Designing a minibinder against the HigA antidote protein

The target is a HigA family addiction module antidote protein from Hyphomicrobiales.

Target sequence: MRHKIPPTHPGEVLKEDFLGPMDMSANKLASHIGVPTNRITAIIRGERGVTAETALLFARAFGMSSDFWMGLQNSYDIETARDESEARISAVRKLPALNKKKAA

Starting binder: MKKKLSEKEKEKLFKLYKQAVYFLSRKVKGQEILYERKKKKFREEAKKSGVAEKVEELIKEIEELKKKGKLSTYVDEDEFLKFLE

Nothing here is measured at the bench: all structures and effects on binding are computed predictions.

1. What do K18G and F23Y do in the binder's first helix, where K18 rests against target I5 and F23 against target T8? Computed binding goes down sharply, so the starting design remains the incumbent. Y23 still meets T8, but G18 hardly reaches I5. Glycine may loosen the helix, or the added hydroxyl may fit poorly.

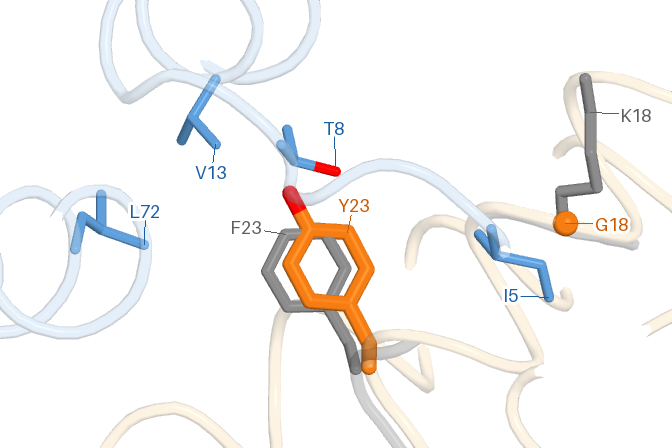
F23Y and K18G near target I5, T8, V13 and L72, with old side chains gray, new ones orange and target residues blue. The close-ups each come from a single predicted structure, whose polar contacts are dashed; only those that persist from model to model count as bonds in the text.

2. Binder K38 pairs with target E16 and D17, V75 holds target H3 and I5, and D76 meets target M1 and R2. How do K38R, V75N and D76E fare? They are predicted to weaken binding. R38 keeps both salt bridges, but the two loop positions lose nearly all contact, including a backbone hydrogen bond to H3, which suggests the damage lies there.

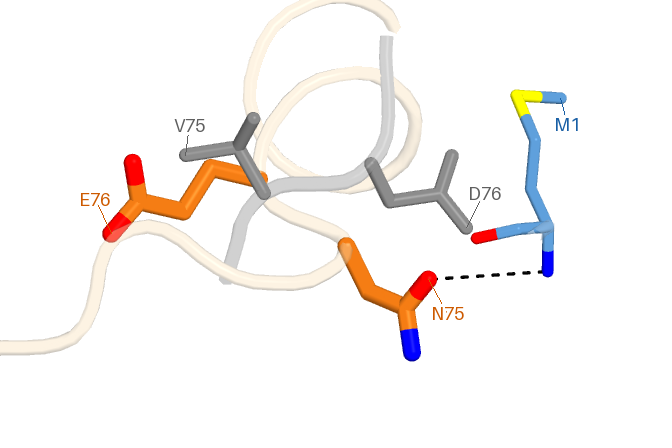
V75N and D76E near target M1, with the old binder laid onto the new pose.

3. What about K15Q, K18V and R26Y, when K15 pairs with target E16, K18 touches target I5, and R26 bonds to target S75 and E79? The result is a predicted loss. V18 stays against I5, but Q15 lets go and Y26 only grazes S75. Giving up two positive charges beside an acidic surface is a plausible cause.

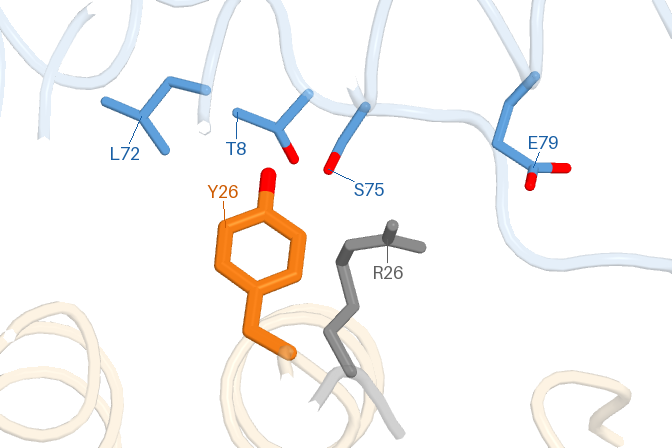
R26Y beside target T8, L72, S75 and E79.

4. Binder Y22 lies across target I5, P7 and T8, and Q31 leans on target L72. What follows from Y22H and Q31L? The pair is computed to be strongly unfavorable. The variant cannot be placed reliably on the target, so no contacts are available to explain the loss.

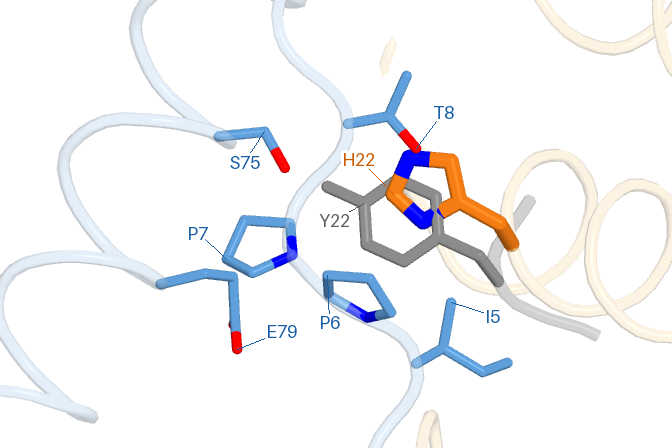
Y22H among target I5, P6, P7, T8, S75 and E79.

5. Where do K15E, F23L and K38R lead, given that both lysines pair with target E16, K38 also with D17, and F23 covers target T8? Computed binding goes down. E15 and L23 have no lasting partners, and R38 retains only D17. Charge repulsion at position 15 and the missing ring at 23 may both contribute.

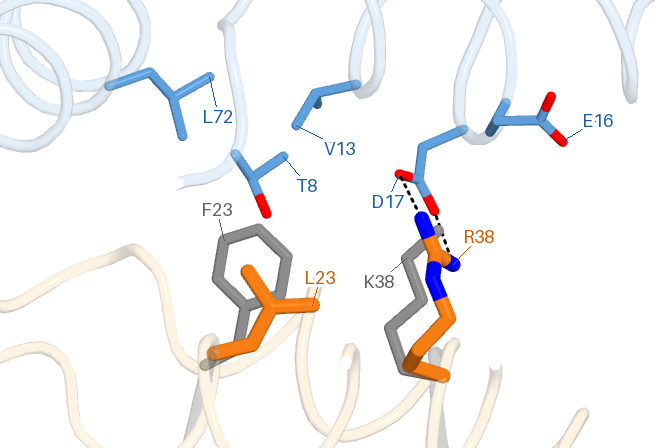
K38R and F23L with target T8, V13, E16, D17 and L72.

6. What if Y22W alone enlarges the ring that covers target I5, P7 and T8? The mutation is predicted to be harmless, though no improvement, and the incumbent stays. W22 keeps P7 and T8 and trades I5 for target E79, while binder V28 gains target G71. A large aromatic with a hydrogen bond donor seems an adequate substitute.

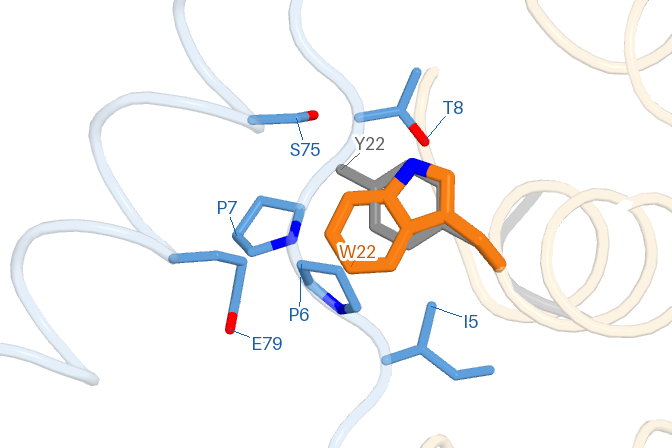
Y22W among target I5, P6, P7, T8, S75 and E79.

7. How do Y22I and Q31Y compare, removing the ring from target I5, P7 and T8 and adding one where glutamine meets target L72? They bring a large predicted loss, with no trustworthy binding arrangement. Isoleucine may cover its patch poorly, or tyrosine may crowd position 31, but neither idea can be checked against contacts.

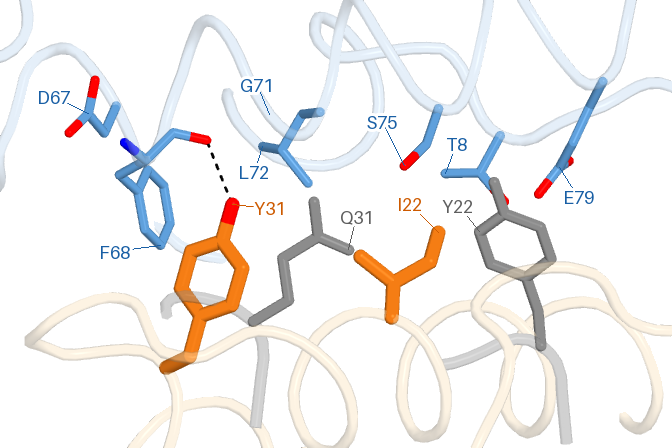
Q31Y and Y22I with target T8, D67, F68, G71, L72, S75 and E79.

8. The binder's own E79, in its fourth helix, forms a salt bridge with target R2. What does reversing its charge with E79K do? Computed binding is about unchanged, and the mutation is not kept. That bridge disappears, as does the one from binder R26 to target E79, so neither appears essential.

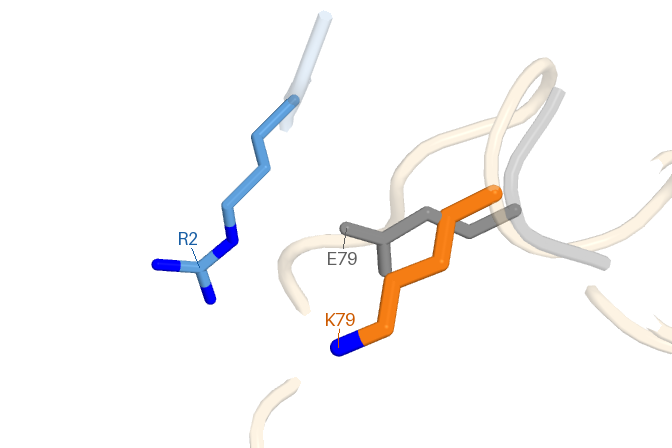
Binder E79K and target R2.

9. Binder Y22 covers target I5, P7 and T8, Q31 touches target L72, and Y74 runs along target R2, H3 and K4. What comes of Y22F, Q31G and Y74E? They are predicted to weaken binding greatly. The binder sits differently, with F22 on target F68, G71 and L72, G31 grazing target M64, and E74 paired with target R82. The original grip seems lost, though no single mutation can be blamed.

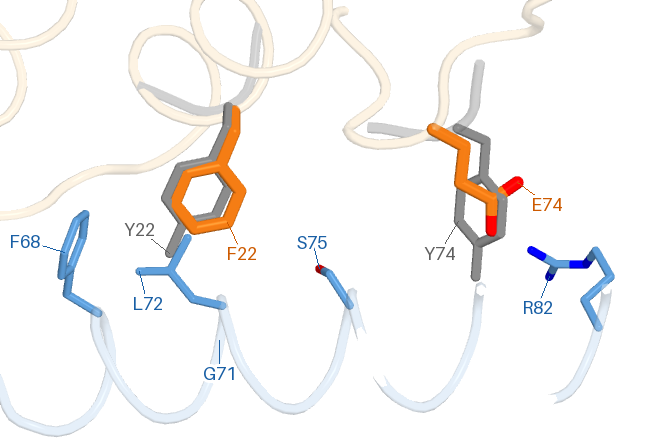
Y22F and Y74E with target F68, G71, L72, S75 and R82, the old binder laid onto the new pose.

10. What happens when K15H and K38H replace the lysines that pair with target E16 and, for K38, D17? Computed binding falls steeply, and no dependable placement emerges. Histidine is shorter and mostly uncharged at neutral pH, so the double change probably leaves these acids poorly matched.

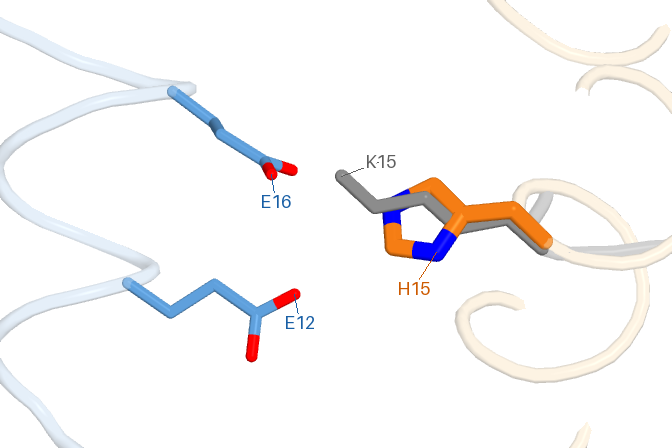
K15H near target E12 and E16, with the variant laid onto the earlier design's pose.

11. Binder R26 bonds to target S75 and E79, V28 grazes S75, and R37 bonds to the backbone of target D17. How do R26K, V28I and R37N fare? They are computed to be favorable, and this variant becomes the incumbent. K26 keeps the salt bridge, I28 brushes target G71 and S75, and N37 scarcely reaches D17. Binder Y22 gains packing and a hydrogen bond with target E79, which may help, but the credit cannot be divided.

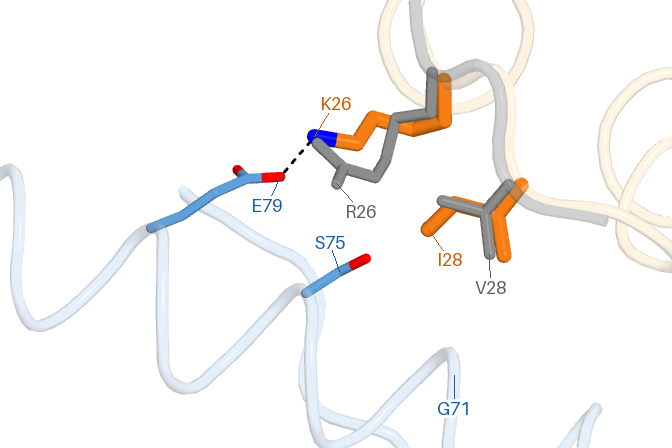
R26K and V28I beside target G71, S75 and E79.

12. What does Q31G do alone, deleting a second-helix side chain that now touches target F68 and L72? It is predicted to strengthen binding and is carried forward. G31 makes little contact, but binder K15 gains a salt bridge to target E12, K26 settles against target E79, and Y22 moves its hydrogen bond to target S75. Removing bulk may let the neighbors seat better.

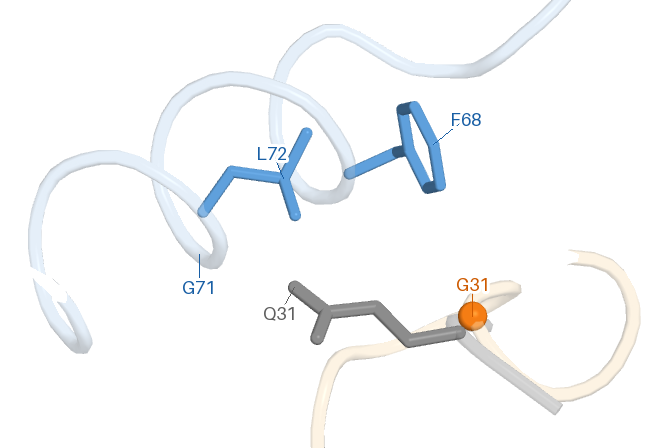
Q31G facing target F68, G71 and L72.

13. Binder Y22 now bonds to target S75 while covering I5, P7 and T8; I28 lies on target F68, G71 and L72; and E57 has no steady partner. What is the effect of Y22F, I28V and E57K? It is a large predicted loss. F22 shifts to target G71, L72 and S75, and V28 keeps only F68. Both variants carrying F22 relocate the ring, suggesting that the hydroxyl helps position it, although neither isolates that mutation.

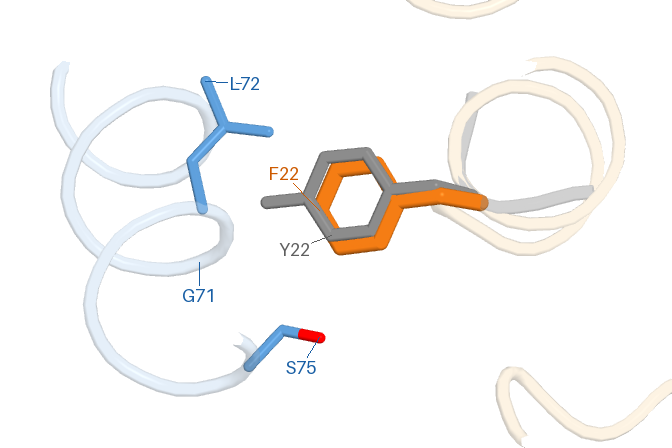
Y22F with target G71, L72 and S75, the old binder laid onto the new pose.

14. In the binder's loop, S72 hydrogen bonds to target R2, and T73 pairs backbones with target I5. What do S72D and T73D bring? Computed binding goes up, and both join the incumbent. D72 forms a salt bridge with R2, and D73 forms one with target K4 while keeping the backbone bond. Matching this basic tail apparently outweighs placing D73 near the like-charged target E79.

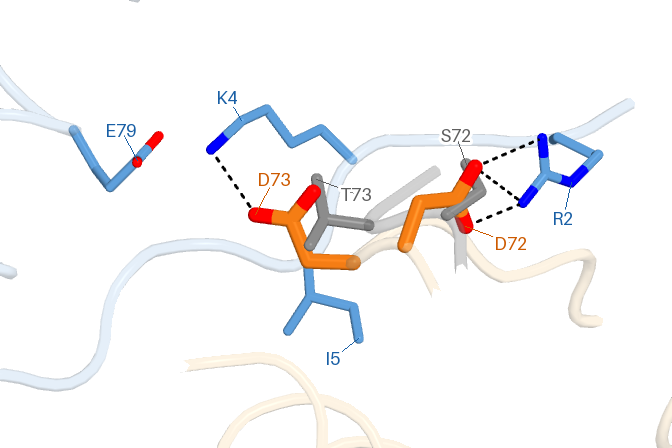
T73D and S72D with target R2, K4, I5 and E79.

15. How about K18T and Y74E, with K18 now just grazing target I5 and Y74 lying along target R2, H3 and K4? The pair is predicted to be harmful. T18 rests on I5, and E74 gains a salt bridge to R2 but packs only against H3. The ring's broad coverage may be worth more than another charge pair.

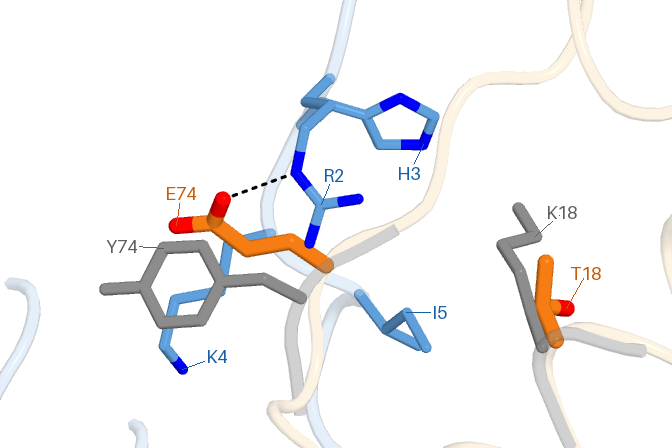
Y74E and K18T along target R2, H3, K4 and I5.

16. Binder Q19 hydrogen bonds to target E12 and E16, Y22 meets target I5, P7, T8 and S75, and L34 nestles among target V13, D17 and F68. Where do Q19W, Y22H and L34F take the design? They are computed to be highly unfavorable, leaving its placement uncertain. The larger side chains may crowd the interface, and histidine may be a poor substitute for tyrosine, but the cause is unresolved.

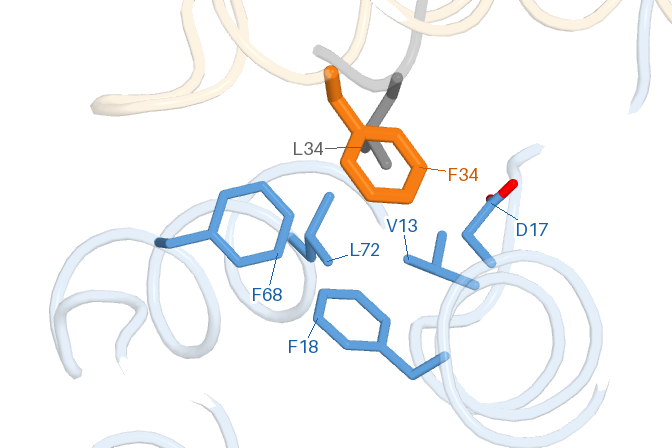
L34F among target V13, D17, F18, F68 and L72.

17. What do K18T and V21I change around target I5, which K18 brushes and V21 presses against? Predicted binding holds about level, so the incumbent stands. Both new residues contact I5, while binder K15 and K41 lose their bonds to target E16. These changes may offset each other.

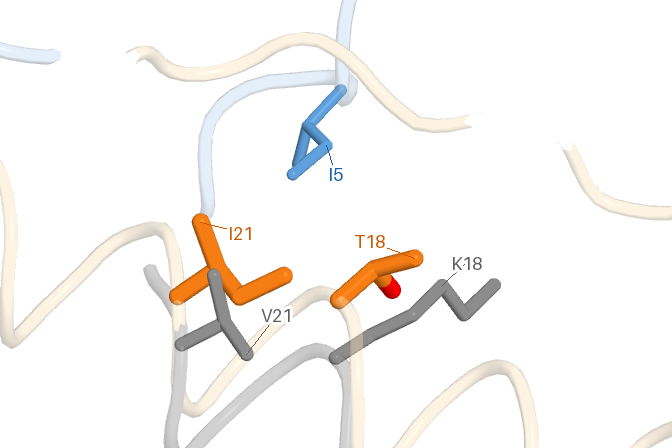
V21I and K18T beside target I5.

18. And K18T by itself, replacing the lysine that skims target I5? It is computed to be neutral and is not adopted. T18 meets I5 and binder Y22 gains target E79, while bonds to target E16 and R2 drop away. Threonine thus seems tolerated, pointing to Y74E as the likely liability in variant 15.

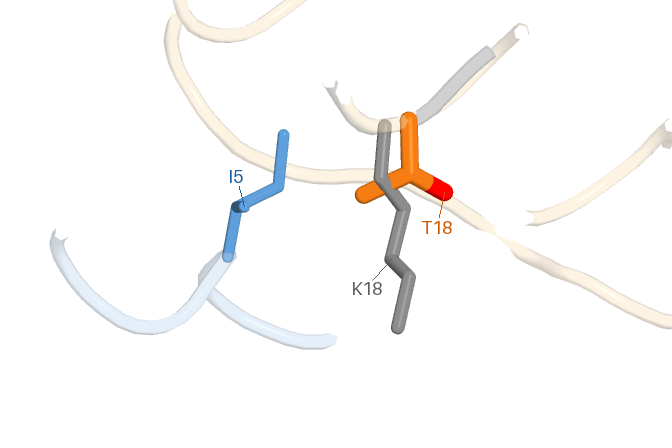
K18T beside target I5.

19. Binder Y22 spans target I5, P7, T8 and S75, while V75 pairs backbones with target H3 and touches I5. What results from Y22T and V75Y? Computed binding drops a long way. Y75 keeps those contacts and adds packing on target H3 and K4, but T22 hardly reaches I5 or T8, and binder F23 loses T8. Losing the ring at 22 is the likelier cause.

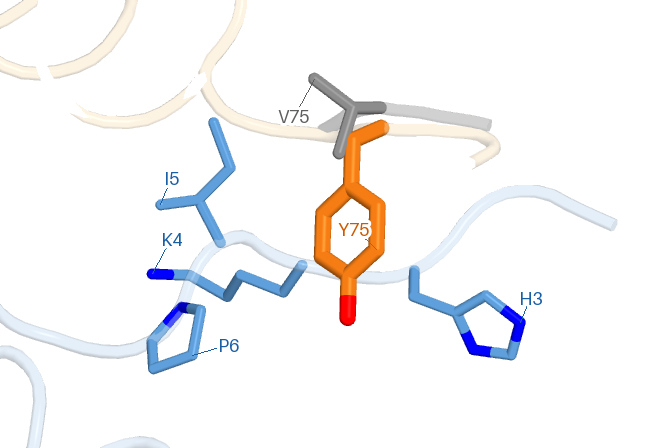
V75Y along target H3, K4, I5 and P6.

The best design is variant 14, which carries R26K, V28I, Q31G, R37N, S72D and T73D. Its interface is confidently modelled, and it is predicted to bind far better than the start.

Final binder: MKKKLSEKEKEKLFKLYKQAVYFLSKKIKGGEILYENKKKKFREEAKKSGVAEKVEELIKEIEELKKKGKLDDYVDEDEFLKFLE

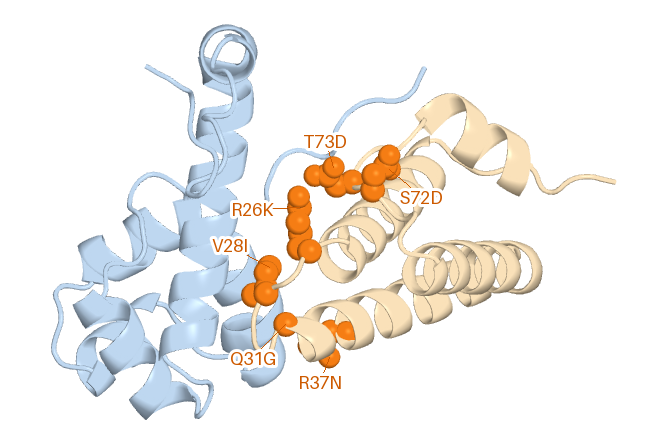
The final complex, with the target pale blue, the binder pale orange and side chains that differ from the start as orange spheres.

What, then, does this target want? Along its basic N-terminal tail, the predictions favor a binder loop that pairs backbones through positions 73 and 75, offers aspartates at 72 and 73 to target R2 and K4, and retains Y74, V75 and D76. At binder position 22 they favor a large aromatic with a hydrogen bond donor, tyrosine or tryptophan, over target P7 and T8, flanked by hydrophobic V21 and F23.

Across target V13, F68, G71 and L72, the preferred design places aliphatic I28 and L34 and leaves room with glycine at 31. Binder K15, Q19 and K38 answer the target's acidic E12, E16 and D17, while K26 and K29 pair with target E79 and D67.

The predictions disfavor combinations that shrink the residue at 22, strip several positive charges from the binding face, or disturb the loop's hold on the tail, though most of that evidence comes from mutations made together. Individual salt bridges can be dispensable, and an added one need not repay lost packing.